# Minibinder edits against an Enterobacteriaceae head completion/stabilization protein

Target sequence: MFDGKSIHYQQAIIQNDGFWPDIDAGDFEKSRSIPAVTSHETVLTALLCAVTEINTELAARREYWQEQGHIRAADIPGYTVLQPEPRNTDAQPERMQNHITALYTKAVYARAKADLLPESASVGRREAQPSSEASESRRTLLAEAAMAVRALLGRPRASIALID

Starting binder: MDREFRINARYFVVILRYFQGPDPETFEDLERYLRGSDRNFARFFRLLVRRFGRRRVERAYEEAIR

Computed backbone of the complex, before any changes:
């Protein structure tokens, strides 16, 4: 008989558009330390907002890469990183995450977590001072997402992969 | 894009039912509900409209609640 507390990470995979990688909601919860009390639907809503918004911002860049013949972001030449999670028991290591998909995932995760933080405890009747730790963390996450998107909008192939 | 839209539309309805329970009877009722709803869920609706177009979102909702 097993009675210990188990992992509360949801097992949903948010299917993406076929070019950008699908988003593993459980991996997001684990990687970004999302509190277990946050409902699965609240987490999914934040991720869906992030994916939709970031895909819209990157639409022209996606078209550019697709016109160059890349079917998926994972196929774009670039610096390849090893999988940072050594215990990815449900996935086969058929393809290492490249820097393009790593930046995309970073943008999505940071943006989604920013939405899950309280928008400053100041939303009540009293106008709050915006210096709270929650406001600082949200601002940092929004900046992280914006920098990752900005990197994707640049021309990263000049910095790493020259062979393709 | 049609695959992406169908997936997002399905997620939208699942999450709507979690927050609201009974489906709003019309698209106008849905929009009225969203103005007072969870801010991220309301934003998800606006992002879907922005990305896929209002008429497509409206048609998909009307089909989903039949």

All structures and binding outcomes here were computed, and none was measured.

## Polar and aromatic contacts of helices 1 and 3

Arg51Asn was evaluated and was predicted to bind more weakly than the current lead, the starting design. Binder Arg51 had packed on target Thr52 and Asn55, despite the like charge of target Arg62 nearby. The variant had no reliable pose, but asparagine may have been too short for that packing.

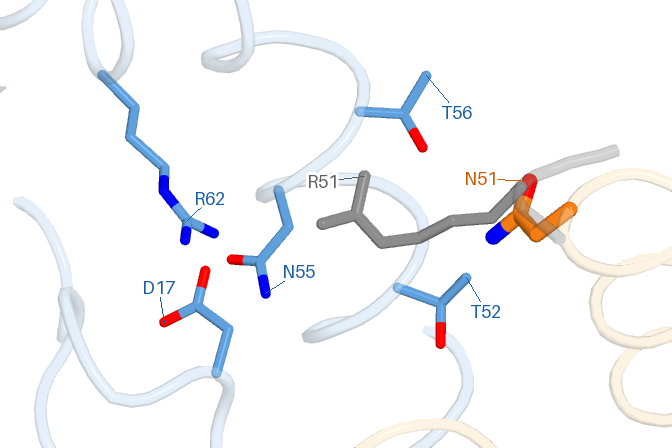
Arg51Asn near target Thr52, Asn55 and Arg62, with the old side chain gray, the new one orange and target residues blue. In every panel, a dashed line is a polar contact in that particular model; only those that persist from model to model count as bonds in the text.

With Tyr11Phe introduced, the predicted verdict was a large impairment. Binder Tyr11 had packed on target Ile14 and Leu48 and hydrogen-bonded to the backbone of target Ile13. The variant could not be placed confidently; removing only the hydroxyl suggested that this bond mattered.

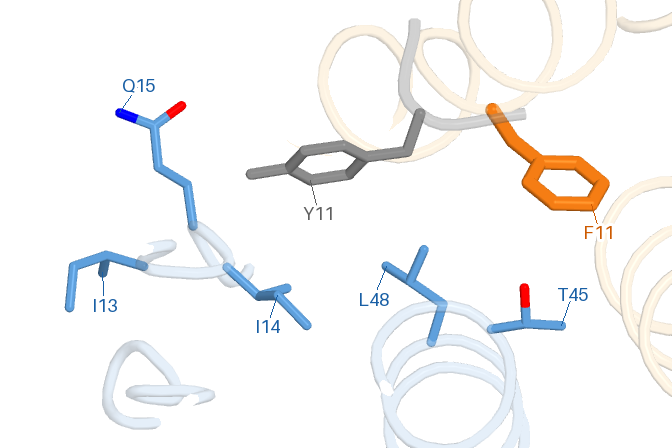
Tyr11Phe, laid onto the earlier pose, near target Ile13, Ile14 and Leu48.

Arg43His greatly weakened predicted binding. Binder Arg43 had lain against target Cys49 and formed salt bridges with target Glu53 and Asp115. No dependable pose emerged, and histidine, shorter and mostly neutral, probably could not bridge both acids.

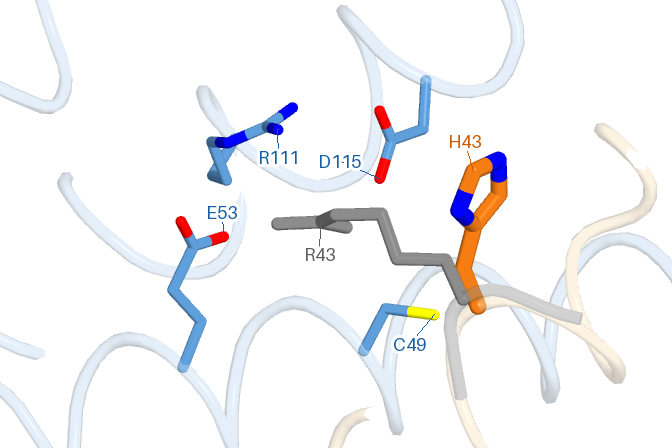
Arg43His, laid onto the earlier pose, near target Cys49, Glu53 and Asp115.

When Phe44Tyr was applied, modelled binding weakened sharply. Binder Phe44 had rested on target Leu48 and Cys49. The new pose was uncertain, but a hydroxyl plausibly suited that nonpolar patch poorly.

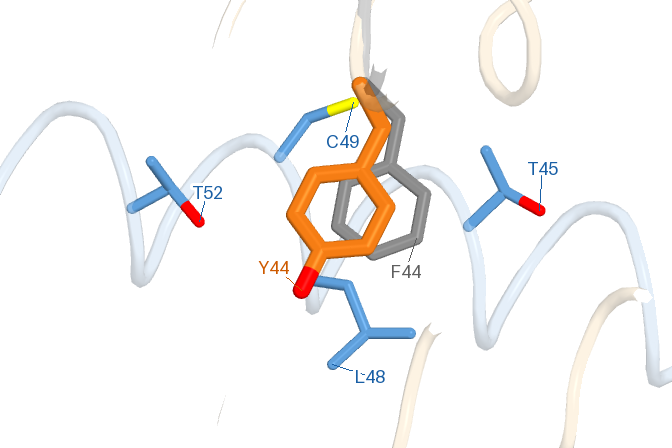
Phe44Tyr near target Leu48 and Cys49.

Carrying Glu4Trp + Tyr18Phe + Phe44Ile, the binder was predicted to bind far worse than the current lead. The edits removed an acid beside target Asp17, a hydroxyl bonded to target Ser39 and the ring on target Leu48 and Cys49. The variant lacked a reliable pose, and no single edit could be blamed.

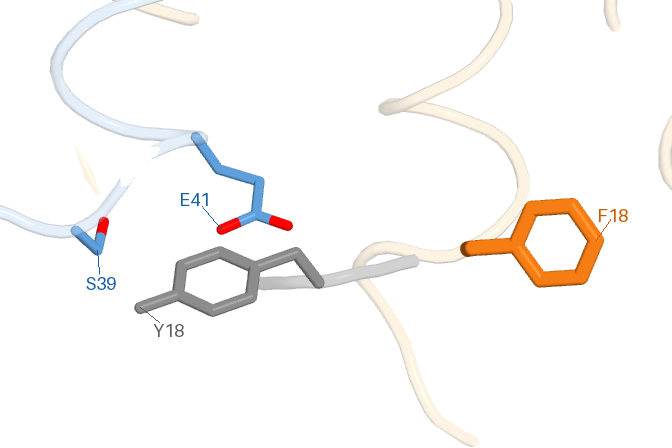
Tyr18Phe, laid onto the earlier pose, near target Ser39 and Glu41.

Glu4His was tried, and predicted binding dropped steeply, leaving no trustworthy pose. Binder Glu4 had packed on target Asp17, so removing the like charge might have been expected to help. The contacts did not explain the loss.

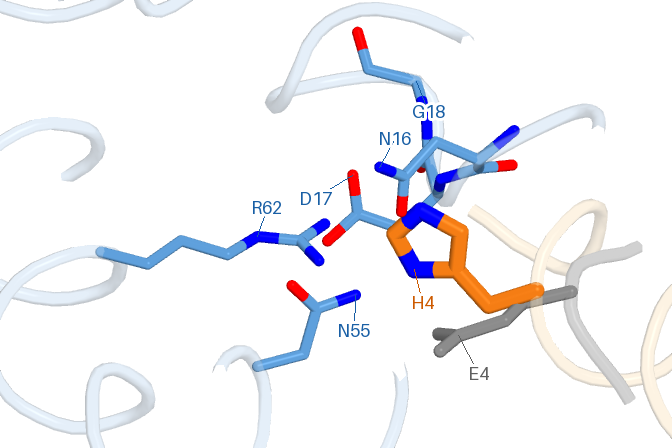
Glu4His, laid onto the earlier pose, near target Asp17, Asn55 and Arg62.

## The target helix from Glu41 to Thr52

Asn8Met was evaluated and was predicted to bind far more strongly, becoming the current lead. On helix 1, binder Asn8 had only grazed target Leu48 and Thr52, whereas methionine packed on Leu48. The longer, nonpolar chain probably covered that leucine better. Binder Glu4 also gained a salt bridge with target Arg62.

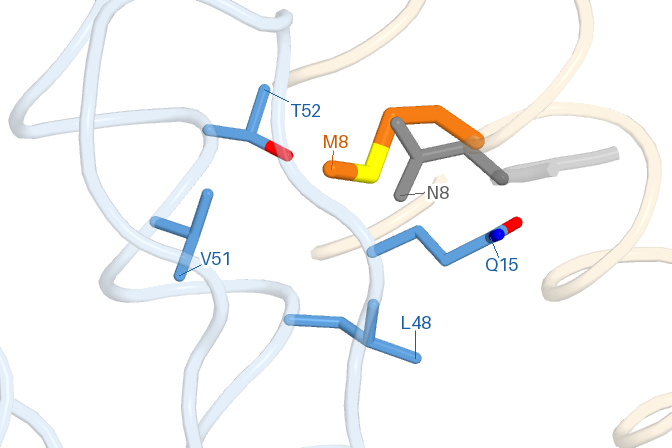
Asn8Met near target Leu48, Val51 and Thr52.

With Asn40Leu introduced, the predicted verdict was improvement, and the edit was kept. On helix 3, binder Asn40 had hydrogen-bonded to the backbone of target Asp115; leucine instead packed on target Thr45, Ala46 and Asp115. This broader packing apparently outweighed losing both that bond and the salt bridge from binder Arg39 to target Glu119.

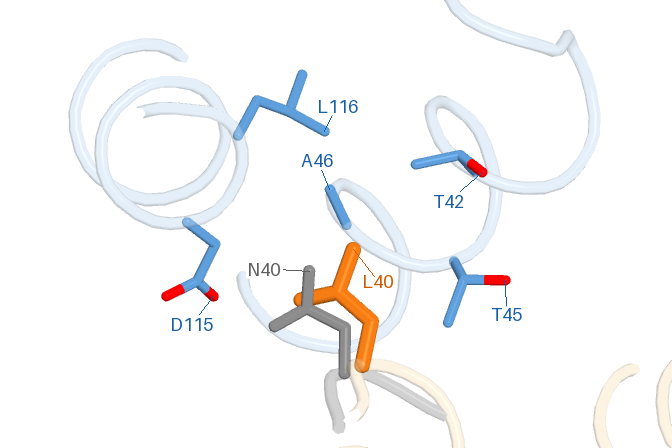
Asn40Leu near target Thr45, Ala46 and Asp115.

Arg43Phe + Phe44Leu + Leu48Thr severely weakened predicted binding, and no pose was reliable. The binder gave up its salt bridge to target Asp115 and its ring on target Leu48 and Cys49, while its own Leu48 had only brushed target Thr52. The three effects could not be separated.

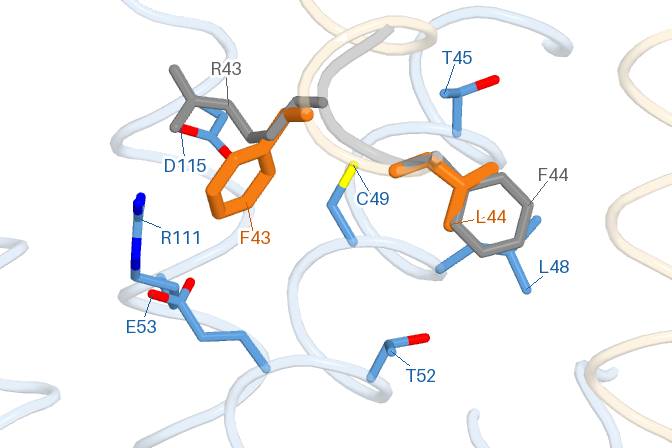
Arg43Phe and Phe44Leu, laid onto the earlier pose, near target Leu48, Cys49 and Asp115.

When Phe44Tyr was applied to the current lead, now bearing Met8 and Leu40, modelled binding weakened. Tyrosine still packed on target Leu48 and Cys49, but binder Met8 lost its contact with that leucine. The hydroxyl may have disturbed their shared patch.

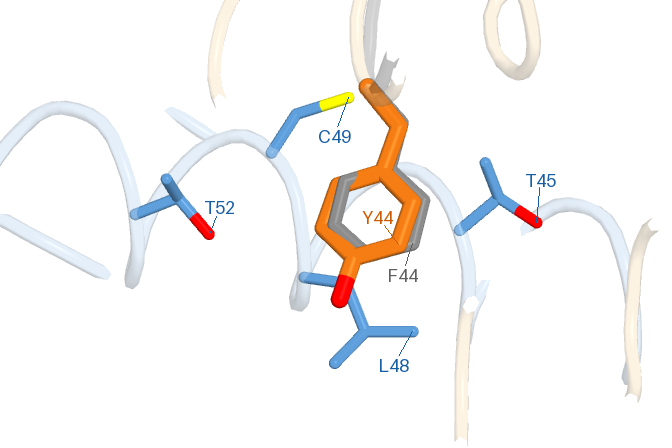
Phe44Tyr near target Thr45, Leu48 and Cys49.

Carrying Phe19Tyr, the binder was predicted to bind much like the current lead, which stayed in place. Binder Phe19 had packed on target Glu41, while tyrosine made no lasting target contact. That packing seemed to matter little in this design.

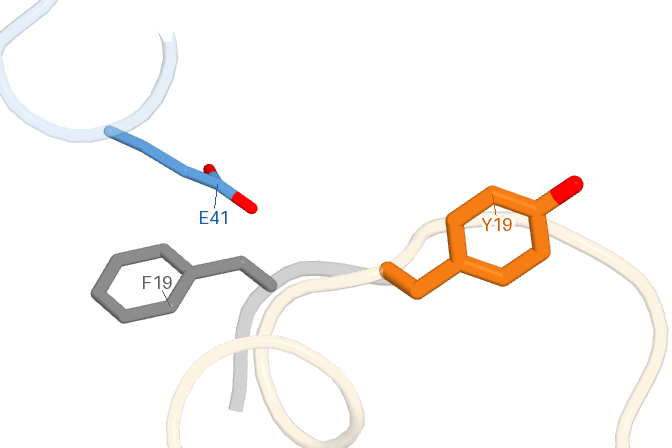
Phe19Tyr near target Glu41.

Phe41His was tried; predicted binding rose, and the variant became the current lead. Both rings made only glancing contact with target Thr45. The benefit may have been indirect, since binder Ile15 gained packing on Thr45 and binder Tyr18 gained a hydrogen bond to target Glu41.

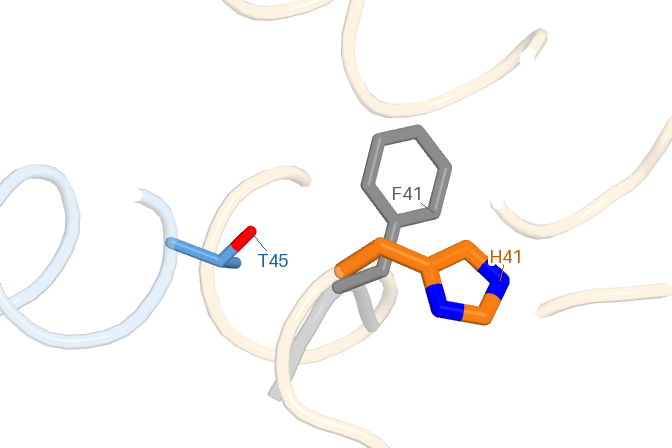
Phe41His near target Thr45.

## The target loop from Ile13 to Gln15

Tyr11Gln was evaluated and was predicted to bind far more weakly than the current lead. Binder Tyr11 had packed on target Ile14 and Leu48, with its hydrogen bond now going to the backbone of target Gln15. Glutamine kept only the Leu48 contact, probably being too short to reach the loop. Binder Met8 picked up target Val51, but binder Tyr18 lost its bond to target Glu41.

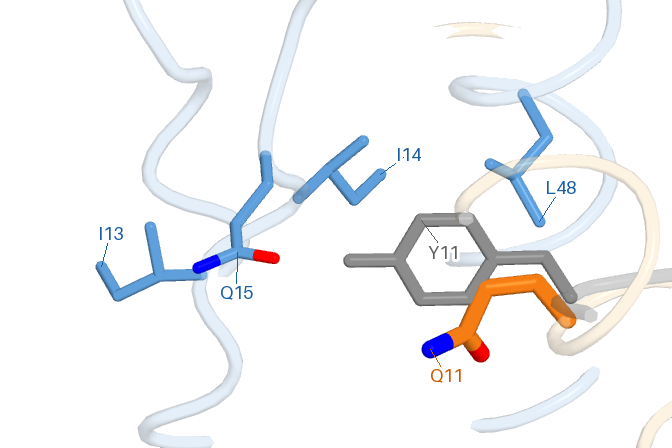
Tyr11Gln near target Ile14, Gln15 and Leu48.

With Ile7Val introduced, the predicted verdict was impairment. Valine still packed on target Gln15, as isoleucine had, though with one carbon fewer it perhaps covered less of it. The bond from binder Tyr18 to target Glu41 also disappeared.

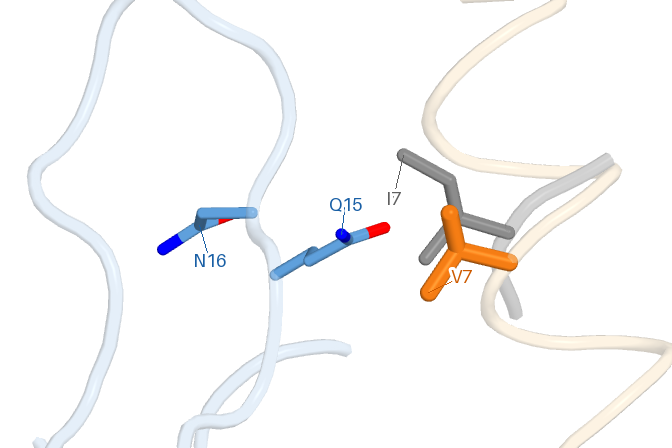
Ile7Val near target Gln15 and Asn16.

Tyr11Glu greatly weakened predicted binding. Like glutamine, glutamate kept target Leu48 but lost the loop, with the same shifts at binder Met8 and Tyr18. It was probably too short as well, and a carboxylate cannot donate a hydrogen bond to a backbone carbonyl.

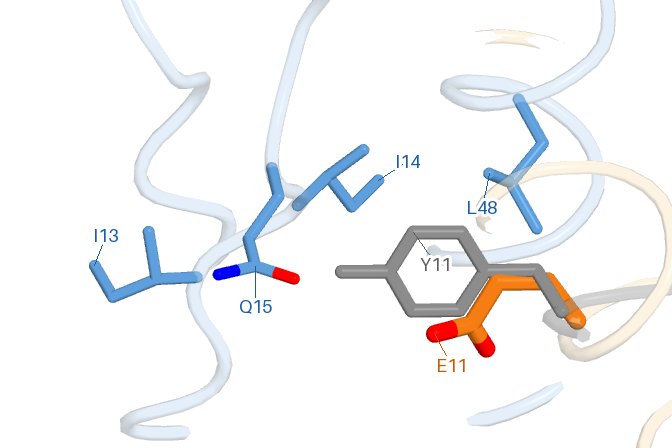
Tyr11Glu near target Ile14, Gln15 and Leu48.

When Phe5Leu + Tyr11Arg + Glu58Arg was applied, modelled binding strengthened, and all three edits were carried forward. Binder Arg11 packed on target Leu48 and hydrogen-bonded to the backbone of target Ile13, replacing tyrosine's contacts with target Ile14 and Gln15. Like tyrosine, arginine offers a donor on a long side chain. Binder positions 5 and 58 had no steady target contact before or after, but no variant isolated any edit's share.

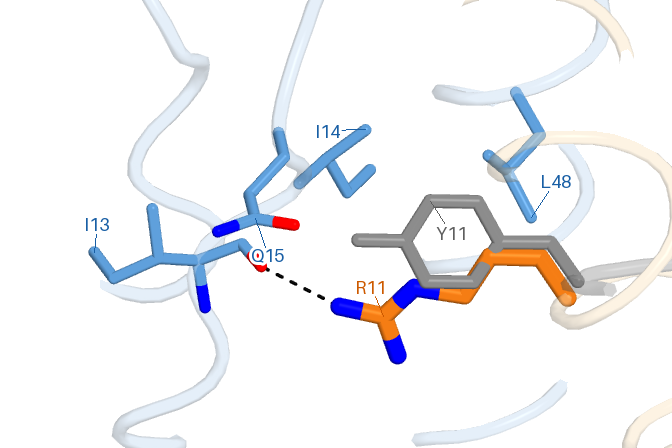
Tyr11Arg near target Ile13, Ile14, Gln15 and Leu48.

## Around target Thr42 and Thr45

Carrying Leu40Met, the binder was predicted to bind far worse than the current lead. Methionine kept leucine's packing on target Thr45 and Ala46 but lost target Asp115. Leucine's branched shape may have fitted better between the two target helices.

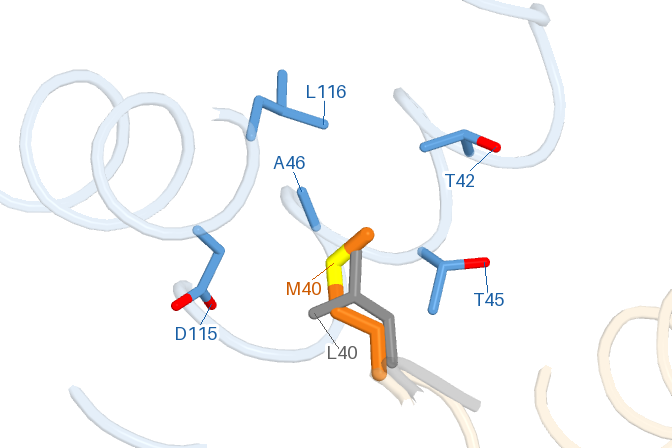
Leu40Met near target Thr45, Ala46 and Asp115.

Phe19Tyr was tried on the current lead, and predicted binding dropped. Tyrosine retained phenylalanine's packing on target Glu41 and added hydrogen bonds to the backbone and side chain of target Thr42. These contacts did not explain the decline.

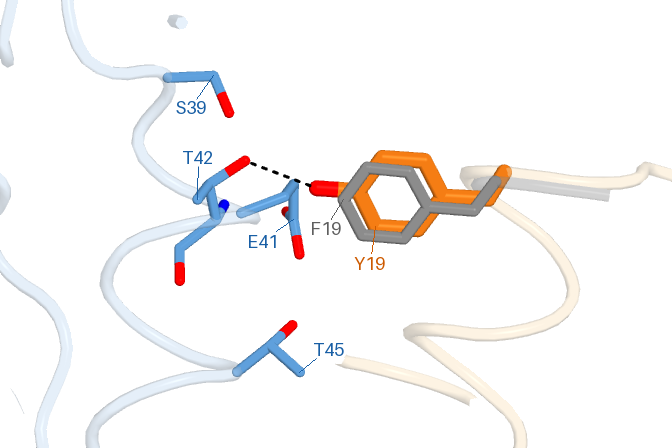
Phe19Tyr near target Glu41 and Thr42.

## What the target wants from a binder

The best design carried Phe5Leu + Asn8Met + Tyr11Arg + Asn40Leu + Phe41His + Glu58Arg. It had a confidently modelled interface and was predicted to bind far better than the start.

Final sequence: MDRELRIMARRFVVILRYFQGPDPETFEDLERYLRGSDRLHARFFRLLVRRFGRRRVRRAYEEAIR

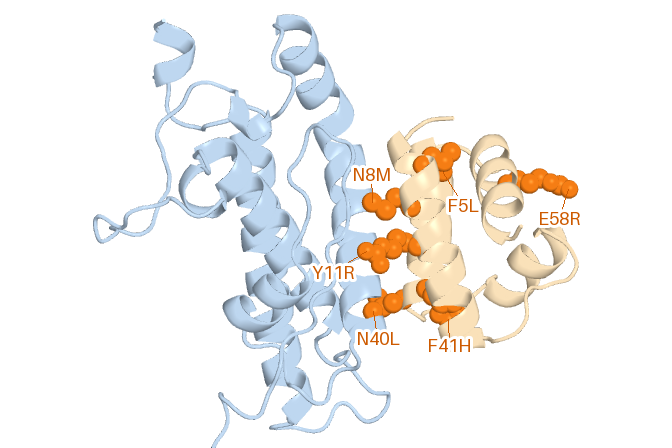
The final complex, with the target pale blue, the binder pale orange and side chains that differ from the start as orange spheres.

The predictions favored nonpolar cover for the target helix bearing Thr45, Leu48 and Cys49: methionine at binder position 8, leucine at 40 and phenylalanine at 44. Binder Ile15 and Leu47 also packed there but were never varied. Histidine was preferred to phenylalanine at binder position 41.

Along the target loop, they favored isoleucine at binder position 7 and a long hydrogen-bond donor at 11, either tyrosine or arginine, the latter tested only with other edits. They also favored keeping three charged binder residues: Arg43, paired with target Glu53 and Asp115; Glu4, paired with target Arg62; and Arg51, lying on target Thr52 and Asn55.

The predictions argued against shortening binder residues 7, 11, 43 or 51, against methionine at 40 and against a hydroxyl at 44. Tyrosine at 19 brought no predicted gain, even when it added hydrogen bonds.